A tryptophan on a helix, with acidic residues nearby and a β-strand alongside, marked the binding site on a flavodoxin domain-containing protein from a Caldilineaceae bacterium. The starting design was a 67-residue minibinder. Every structure and outcome described here came from prediction, and no binding was measured.

Target sequence: MTNILIVYGSGEGQTAKVAWEIAETLTKHDAQVDLFQGTDVPPGLDLSGYDGVIIGASIHLGKYQPYMLDYARRHGQSLSEMPAAFFSVCLTAAGDSPEERAQVAEYLATWTQETGWEPALVGSFAGALRYTQYGFIKRFIMRGIAKKSTGDVDTSRDYEYTDWESVAEFATNFLMLVQARQEVTA

Starting binder sequence: QRLRRSEAFALVRKALPERGFDPKDIKSIVVRARRDDDGSYVVVYVRVRLPDGDTETFVLKVPVPRQ

Computed backbone of the complex, before any changes:
């Protein structure tokens, strides 16, 4: 039995939806999955009890959530010594320009720098524009960003850019990596 | 037999909107195998954030399909 831990941060719920799809994909392939939002992880949860760990975080105003950086940093040695993957959710990943790809790469490099952990597998996923859930200031800022990227500026509605097939592929690729490691150590 | 776990998250996905929740409300999901007098089953513990900020846990039992 392969036991996977997923810990994710989410402000708008898109990262939660991504974490859900990953968990569902893994359980369809007979893994056991424990899923926690990063603010609800039991104190003293021991990562060594899992065969693999997936950490997910999203970009808000150009930065990953501090509590997810903190969590991964505190566990950086453990994450580096076991199969562990990272997935990133950000609006910039919805764009396809060289500038947007470079920005996404910079976010991922910053994650590795700040946590001290280089993940065995990385997924980068487009998020969503949830205009109908934003306060006035965030709506204005996000509309400006979207105008230069996706062009979706009608703030009376929401937009989702996530490639769900890519999310499922990330999950199955990670499971294969974990199971290959289990076979070597058996 | 192990296909029972594969149904746990699909049942939670179905149960969330029926209970007035969506994925953003989830705090944790824990899946465990259990056994009782009637056989084996999967139990799913779901913790959710309520509108007032409190936490509620609900429990789903996933039936074991006959083979």
């Amino acid at each position: 039995m392969t036991n996977i831990l997923i810990v994710y941060g989410s402000g708008e719920g898109q990262t939660a939806k991504v974490a859900w799809e990953i968990a569902e994909t893994l359980t369809k392939h007979d893994a056991q999955v424990d899923l926690f939002q990063g603010t609800d992880v039991p104190p003293g949860l021991d990562l060594s009890g899992y065969d693999g760990v997936i950490i997910g975080a999203s970009i808000h105003l150009g930065k990953y959530q501090p509590y997810m950086l903190d969590y991964a940093r505190r566990h950086g040695q453990s994450l580096s010594e076991m199969p562990a993957a990272f997935f990133s959710v950000c609006l910039t990943a919805a764009g396809d320009s060289p500038e947007e790809r470079a920005q996404v790469a910079e976010y991922l490099a910053t994650w590795t720098q700040e946590t001290g952990w280089e993940p065995a597998l990385v997924g980068s996923f487009a998020g969503a524009l949830r205009y109908t859930q934003y306060g006035f200031i965030k709506r204005f800022i996000m509309r400006g960003i979207a105008k230069k990227s996706t062009g979706d500026v009608d703030t009376s509605r929401d937009y989702e850019y996530t490639d769900w097939e890519s999310v499922a592929e990330f999950a199955t690729n990670f499971l294969m990596l974990v199971q290959a490691r289990q076979e070597v150590t058996a | 037999q192990r296909l029972r776990r594969s149904e746990a998250f699909a049942l939670v996905r179905k149960a969330l909107p029926e209970r007035g929740f969506d994925p953003k409300d989830i705090k944790s999901i824990v899946v465990r195998a259990r056994r009782d007098d009637d056989g084996s089953y999967v139990v799913v513990y779901v913790r959710v954030r309520l509108p007032d900020g409190d936490t509620e846990t609900f429990v789903l039992k996933v039936p074991v399909p006959r083979q």

The binder's first helix lay against the target's helix, with Leu16 on the target's Trp20 and Arg13 bridging to its Glu21 and Glu24. The binder's first strand ran along the target's strand, hydrogen bonding backbone to backbone with Leu35 and Gln37. Each round edited the best binder so far, the incumbent.

The first round, S6G/T55E, outperformed the starting design in silico and became the incumbent. In the binder's helix, Ser6 had rested on the target's Lys28, whereas glycine only grazed Thr27 and Lys28. Position 55, on the third strand, had no lasting contact before or after, and binder Arg49 replaced Arg47 as a partner of the target's Asp40. Glycine may have let the helices sit closer, but neither edit was tested alone.

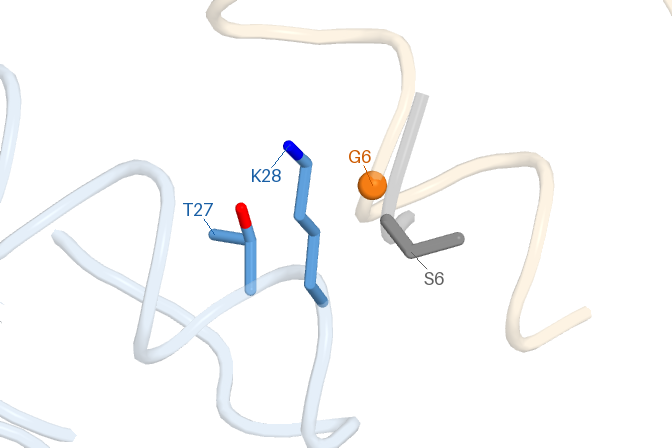
S6G beside the target's Thr27 and Lys28, with the old side chain gray, the new one orange and target residues blue. Here and below, any dashes link polar atoms that lie close in one sampled model; only those that persist from model to model count as bonds in the text.

R5K/K24Y, in round two, underperformed by a wide margin and was dropped. The binder's helical Arg5 had touched the target's Met1, and its loop residue Lys24 had skimmed Gly11, Gly13 and Gln133. The variant could not be placed reliably, and those modest contacts did not explain why.

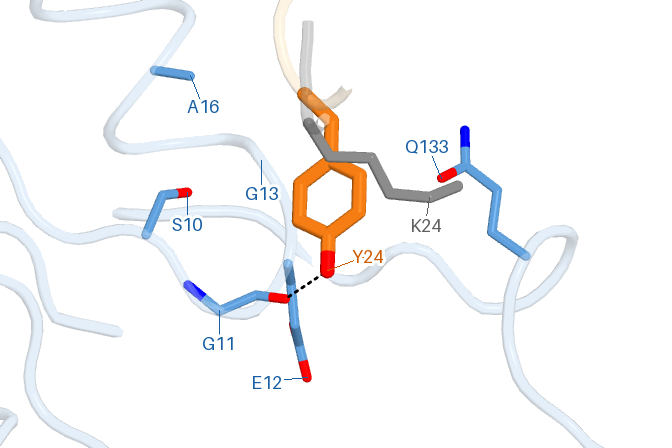
K24Y near the target's Ser10 to Gly13, Ala16 and Gln133.

Round three brought S28G/V31I, which also badly underperformed, with no dependable binding geometry. Both edits lay in the binder's first strand, where Ser28 had leaned on the target's Phe36 and Val31 had brushed Gln32 to Asp34. Glycine could have loosened the strand, although the isoleucine's share was unknown.

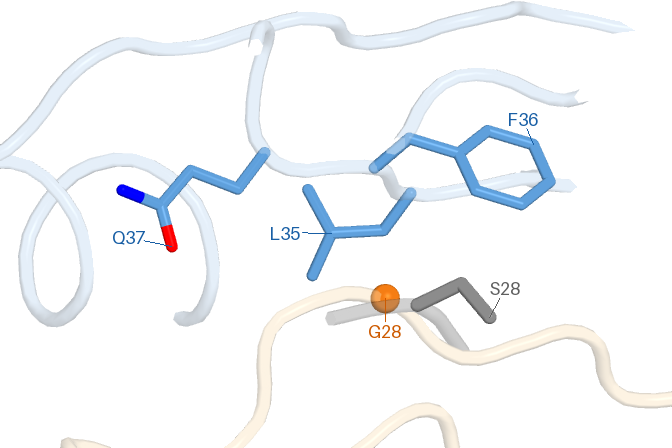
S28G beside the target's Leu35, Phe36 and Gln37.

In round four, K24E alone severely underperformed the incumbent. Reversing the charge of this binder loop residue left the complex without a credible arrangement. The lysine's faint contacts with the target's Gly11, Gly13 and Gln133 offered no clear reason.

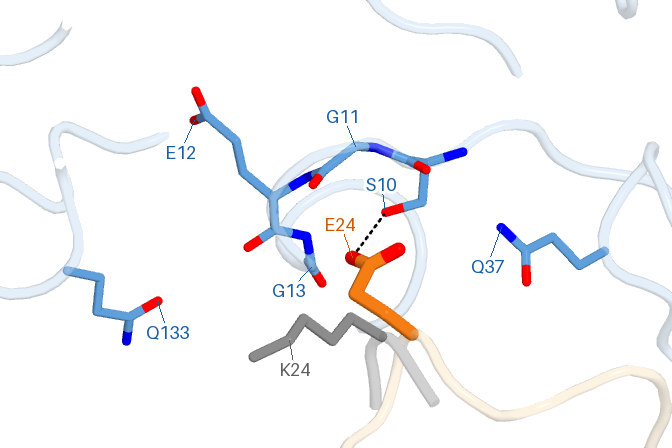
K24E near the target's Ser10 to Gly13, Gln37 and Gln133.

R5F/V30I outperformed the incumbent in round five and replaced it. Where binder Arg5 had reached only the target's Met1, phenylalanine also covered Thr27, Asp30 and Gln32. On the binder's strand, Ile30 added the target's Asp34 to valine's contact with Phe36, and the backbone of Ala33 gained a hydrogen bond to the target's Gln32. Both edits plausibly buried more surface, and the credit could not be divided.

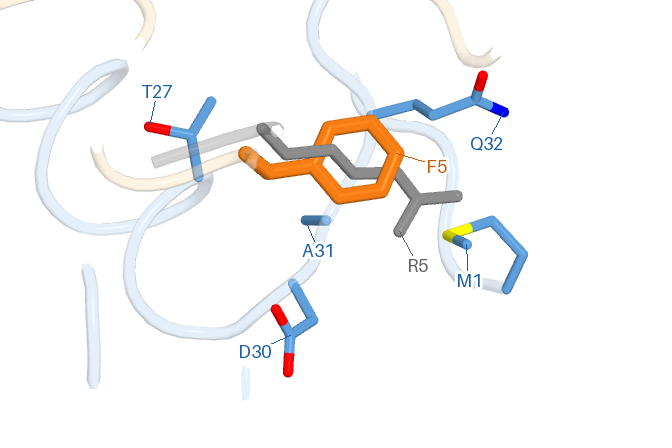
R5F among the target's Met1, Thr27, Asp30, Ala31 and Gln32.

With R4P, round six outperformed in silico, and the proline was kept. Neither side chain made steady contact from this loop position, but nearby binder Arg2 now lay against the target's Asp30 and hydrogen bonded to the backbone of Lys28. Proline restricts the backbone and may have steadied the approach to the binder's helix.

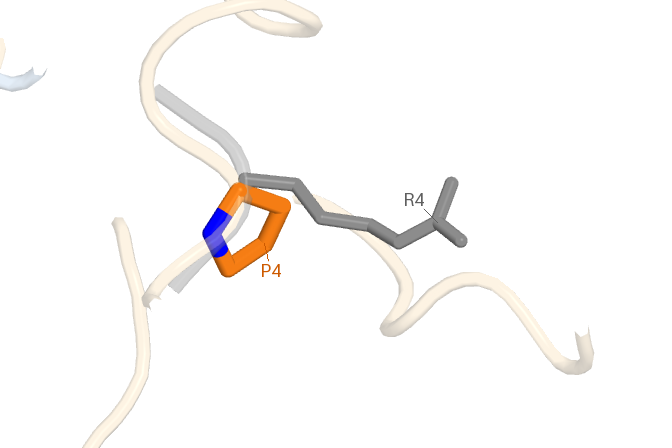
R4P, with no target residue close enough to be drawn.

V31F performed on a par with the incumbent in round seven and was not adopted. On the binder's strand, the ring kept valine's contact with the target's Thr27 and packed against Val33, but the backbone hydrogen bonds to Val33 and, from binder Ala33, to Gln32 disappeared. Extra packing may have been offset by poorer strand pairing.

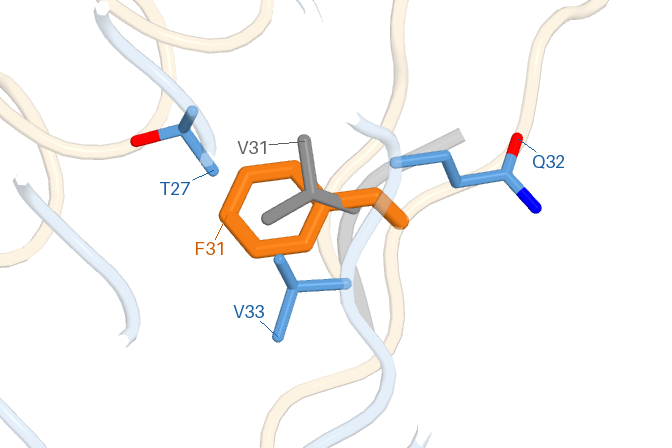
V31F beside the target's Thr27, Gln32 and Val33.

Round eight's edit, R13K, underperformed and was discarded. From the binder's helix, lysine preserved the salt bridge to the target's Glu24 and even packed on Trp20. However, binder Phe9 lost the target's Leu35, and binder Val31 lost Thr27. Positive charge alone was apparently insufficient, perhaps because arginine's broader head group seated the helix better.

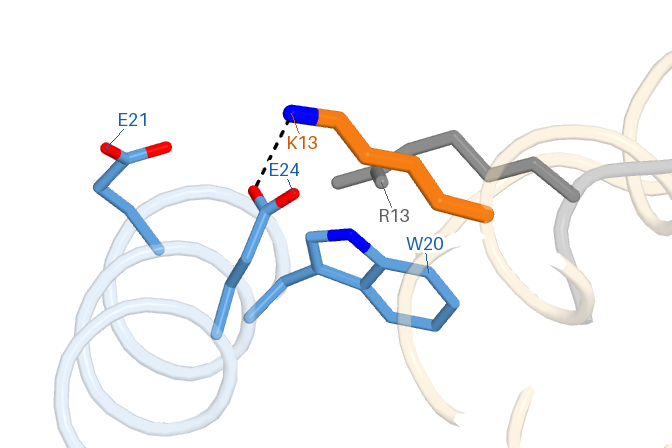
R13K facing the target's Trp20, Glu21 and Glu24.

The incumbent also survived round nine, when F5Y/R49A underperformed in silico. Tyrosine retained the target's Met1 and Thr27 but gave up Asp30 and Gln32, while alanine on the binder's second strand could not maintain the salt bridge to the target's Asp40. Either loss could have been responsible.

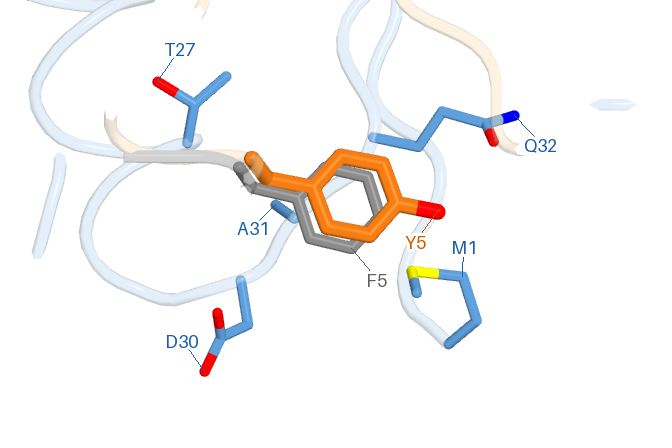
F5Y among the target's Met1, Thr27, Asp30, Ala31 and Gln32.

F5E/L16A underperformed drastically in round ten, yielding no trustworthy complex. One edit put a negative charge where the binder's ring had lain against the target's Asp30, and the other shortened a helical side chain that had covered Trp20. Repulsion and lost hydrophobic packing were both plausible causes.

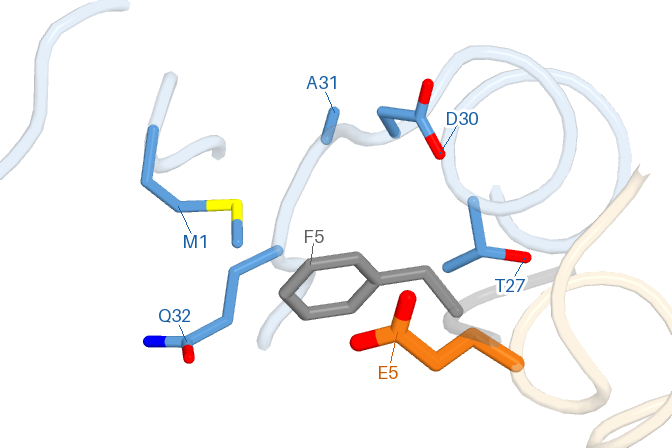
F5E near the target's Met1, Thr27, Asp30, Ala31 and Gln32.

In round eleven, L16F roughly matched the incumbent, so leucine stayed. Both side chains packed on the target's Trp20. Binder Arg13 gained a salt bridge to the target's Glu21, while Phe9 and Val31 lost their contacts with the target's Leu35 and Thr27. The position seemed to accept a ring without benefiting from it.

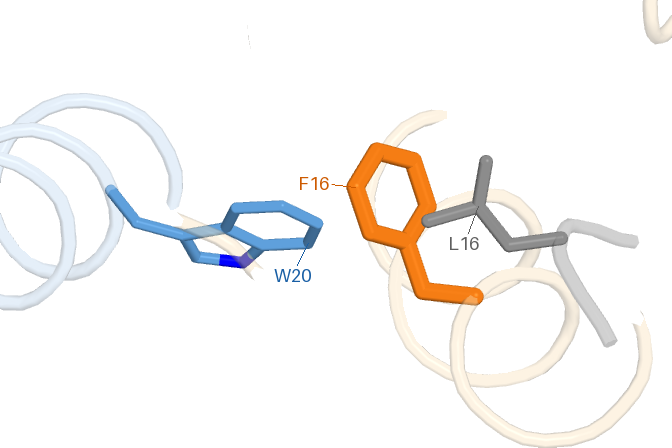
L16F against the target's Trp20.

Round twelve combined K24R/I30V/V31A, which underperformed and was set aside. The binder's new loop arginine reached the target's Glu12 and Gly13 and hydrogen bonded to Gln133, and Val30 still touched the target's Asp34 and Phe36. Alanine at 31, however, lost valine's packing on Thr27 and its backbone bond to Val33, and binder Phe9 left Trp20. A weaker hold at the centre may have outweighed the peripheral gains.

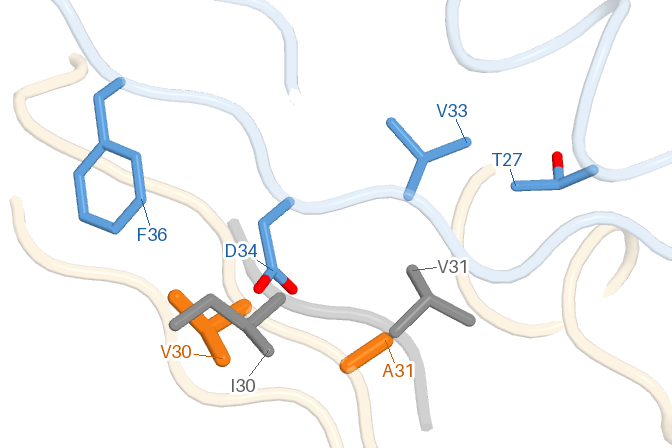
I30V and V31A along the target's Thr27, Val33, Asp34 and Phe36.

F5M/F9D/K24R, the thirteenth round, heavily underperformed and could not be positioned with confidence. The binder's Phe9 had spanned the target's Trp20, Ala23, Glu24, Thr27 and Leu35. Aspartate put a charge into this largely nonpolar patch, beside a glutamate, making it a likely culprit. The removal of the Phe5 ring and the loop edit could not be excluded.

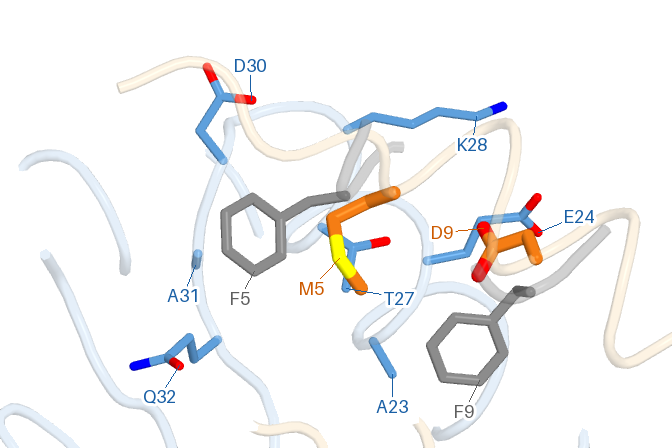
F9D and F5M, laid onto the earlier design's pose, near the target's Ala23, Glu24, Thr27, Lys28 and Asp30 to Gln32.

In round fourteen, I30V/A33G underperformed the incumbent and was not kept. This time the binder's Val30 touched the target's Asp34 but lost Phe36. Glycine preserved the backbone bond to the target's Gln32, while binder Arg2 lost its hold on Lys28 and Asp30. Reduced packing or a more flexible strand could have accounted for the result.

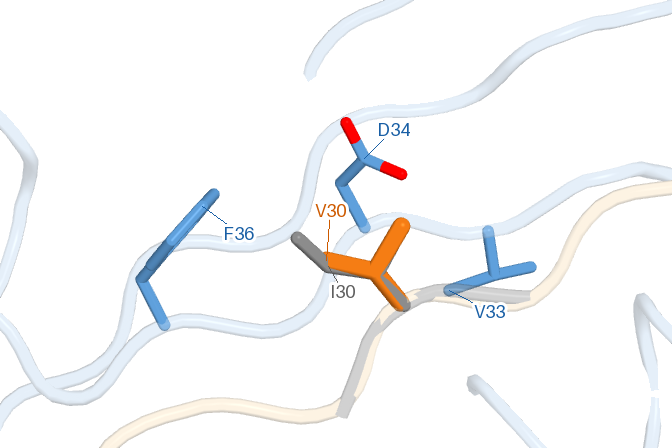
I30V beside the target's Val33, Asp34 and Phe36.

I26V/V31M/D54E outperformed in silico in round fifteen and became the incumbent. In the binder's loop, Val26 stayed on the target's Trp20, and position 54 remained out of contact. Met31 packed on the target's Thr27 and Val33, its backbone now bonding to Gln32 and Asp34 instead of Val33. Binder Arg13 added a salt bridge to the target's Glu21, although Phe9 lost Leu35 and Phe5 traded Asp30 for Ala31. Flexible methionine may have fitted well between helix and strand, but its effect was not isolated.

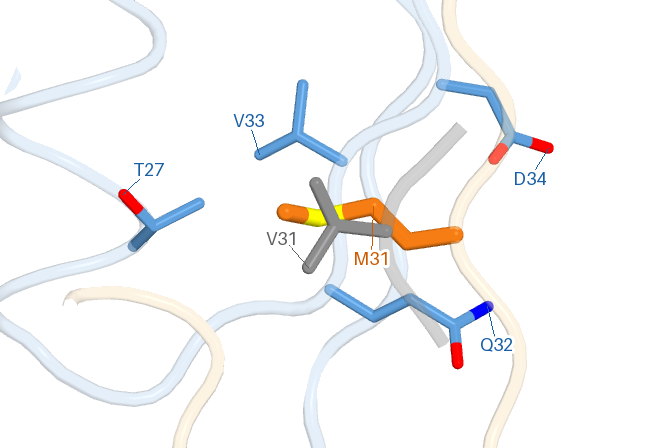
V31M among the target's Thr27, Gln32, Val33 and Asp34.

K24E returned in round sixteen, performed about as well as the incumbent and was not retained. Where the binder's lysine had hardly met the target, glutamate packed on Gly13 and made a backbone hydrogen bond to Gln37. The contrast with round four suggested that this edit's effect depended on the rest of the binder.

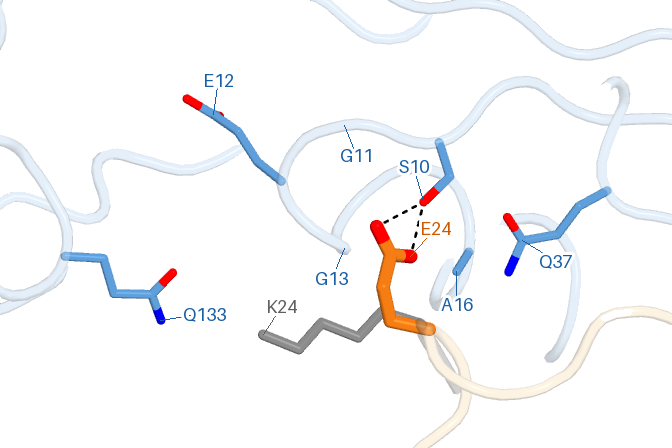
K24E near the target's Ser10 to Gly13, Ala16, Gln37 and Gln133.

R2H/K24E, in round seventeen, neither outperformed nor underperformed appreciably, and the incumbent stood. Histidine exchanged binder Arg2's salt bridge with the target's Asp30 for a hydrogen bond. The binder's Glu24 bonded to the target's Gly13 and Gln37, and its Val26 also bonded to Gln37. These polar contacts at the rim brought no net predicted gain.

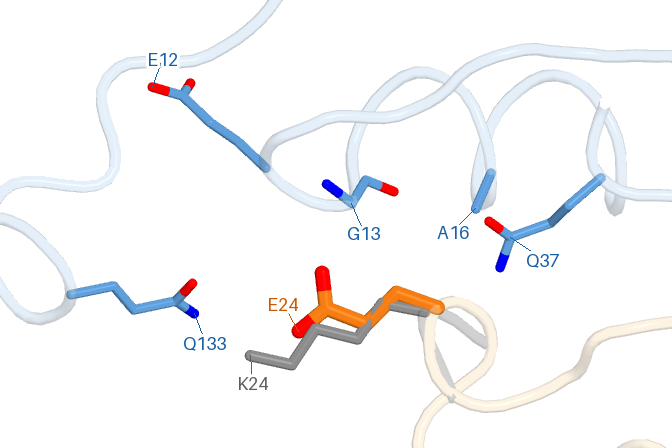
K24E near the target's Glu12, Gly13, Ala16, Gln37 and Gln133.

The best design was therefore that of round fifteen, carrying R4P/R5F/S6G/I26V/V30I/V31M/D54E/T55E. It far outperformed the start in silico, and its interface was predicted with confidence.

Final binder sequence: QRLPFGEAFALVRKALPERGFDPKDVKSIIMRARRDDDGSYVVVYVRVRLPDGEEETFVLKVPVPRQ

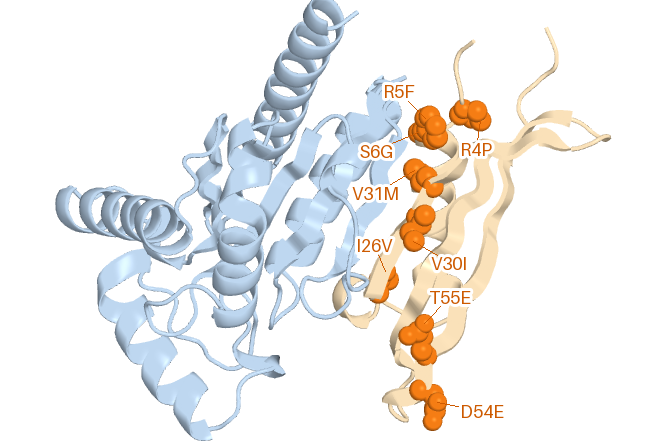
The final complex, with the target pale blue, the binder pale orange and the side chains that differ from the start as orange spheres.

The predictions favored a binder that surrounded the target's Trp20 with nonpolar residues, here Phe9, Val12, Leu16, Pro23, Val26 and Ile29, and paired a strand with the target's Gln32 to Gln37. The best design had phenylalanine at binder position 5 and glycine at 6 near the target's Thr27, with isoleucine at 30 and methionine at 31 on the strand, although each arrived alongside other edits. Proline at 4 helped on its own. Basic side chains met the target's acids: arginine, preferred to lysine, at 13 for Glu21 and Glu24, Arg32 for Asp34, and Lys27 and Arg49 for Asp40. The predictions disfavored combinations that put acids at binder positions 5 or 9, shrank 16, 30 or 31, removed Arg49, or introduced glycine into the pairing strand, and no replacement for Lys24 brought an improvement.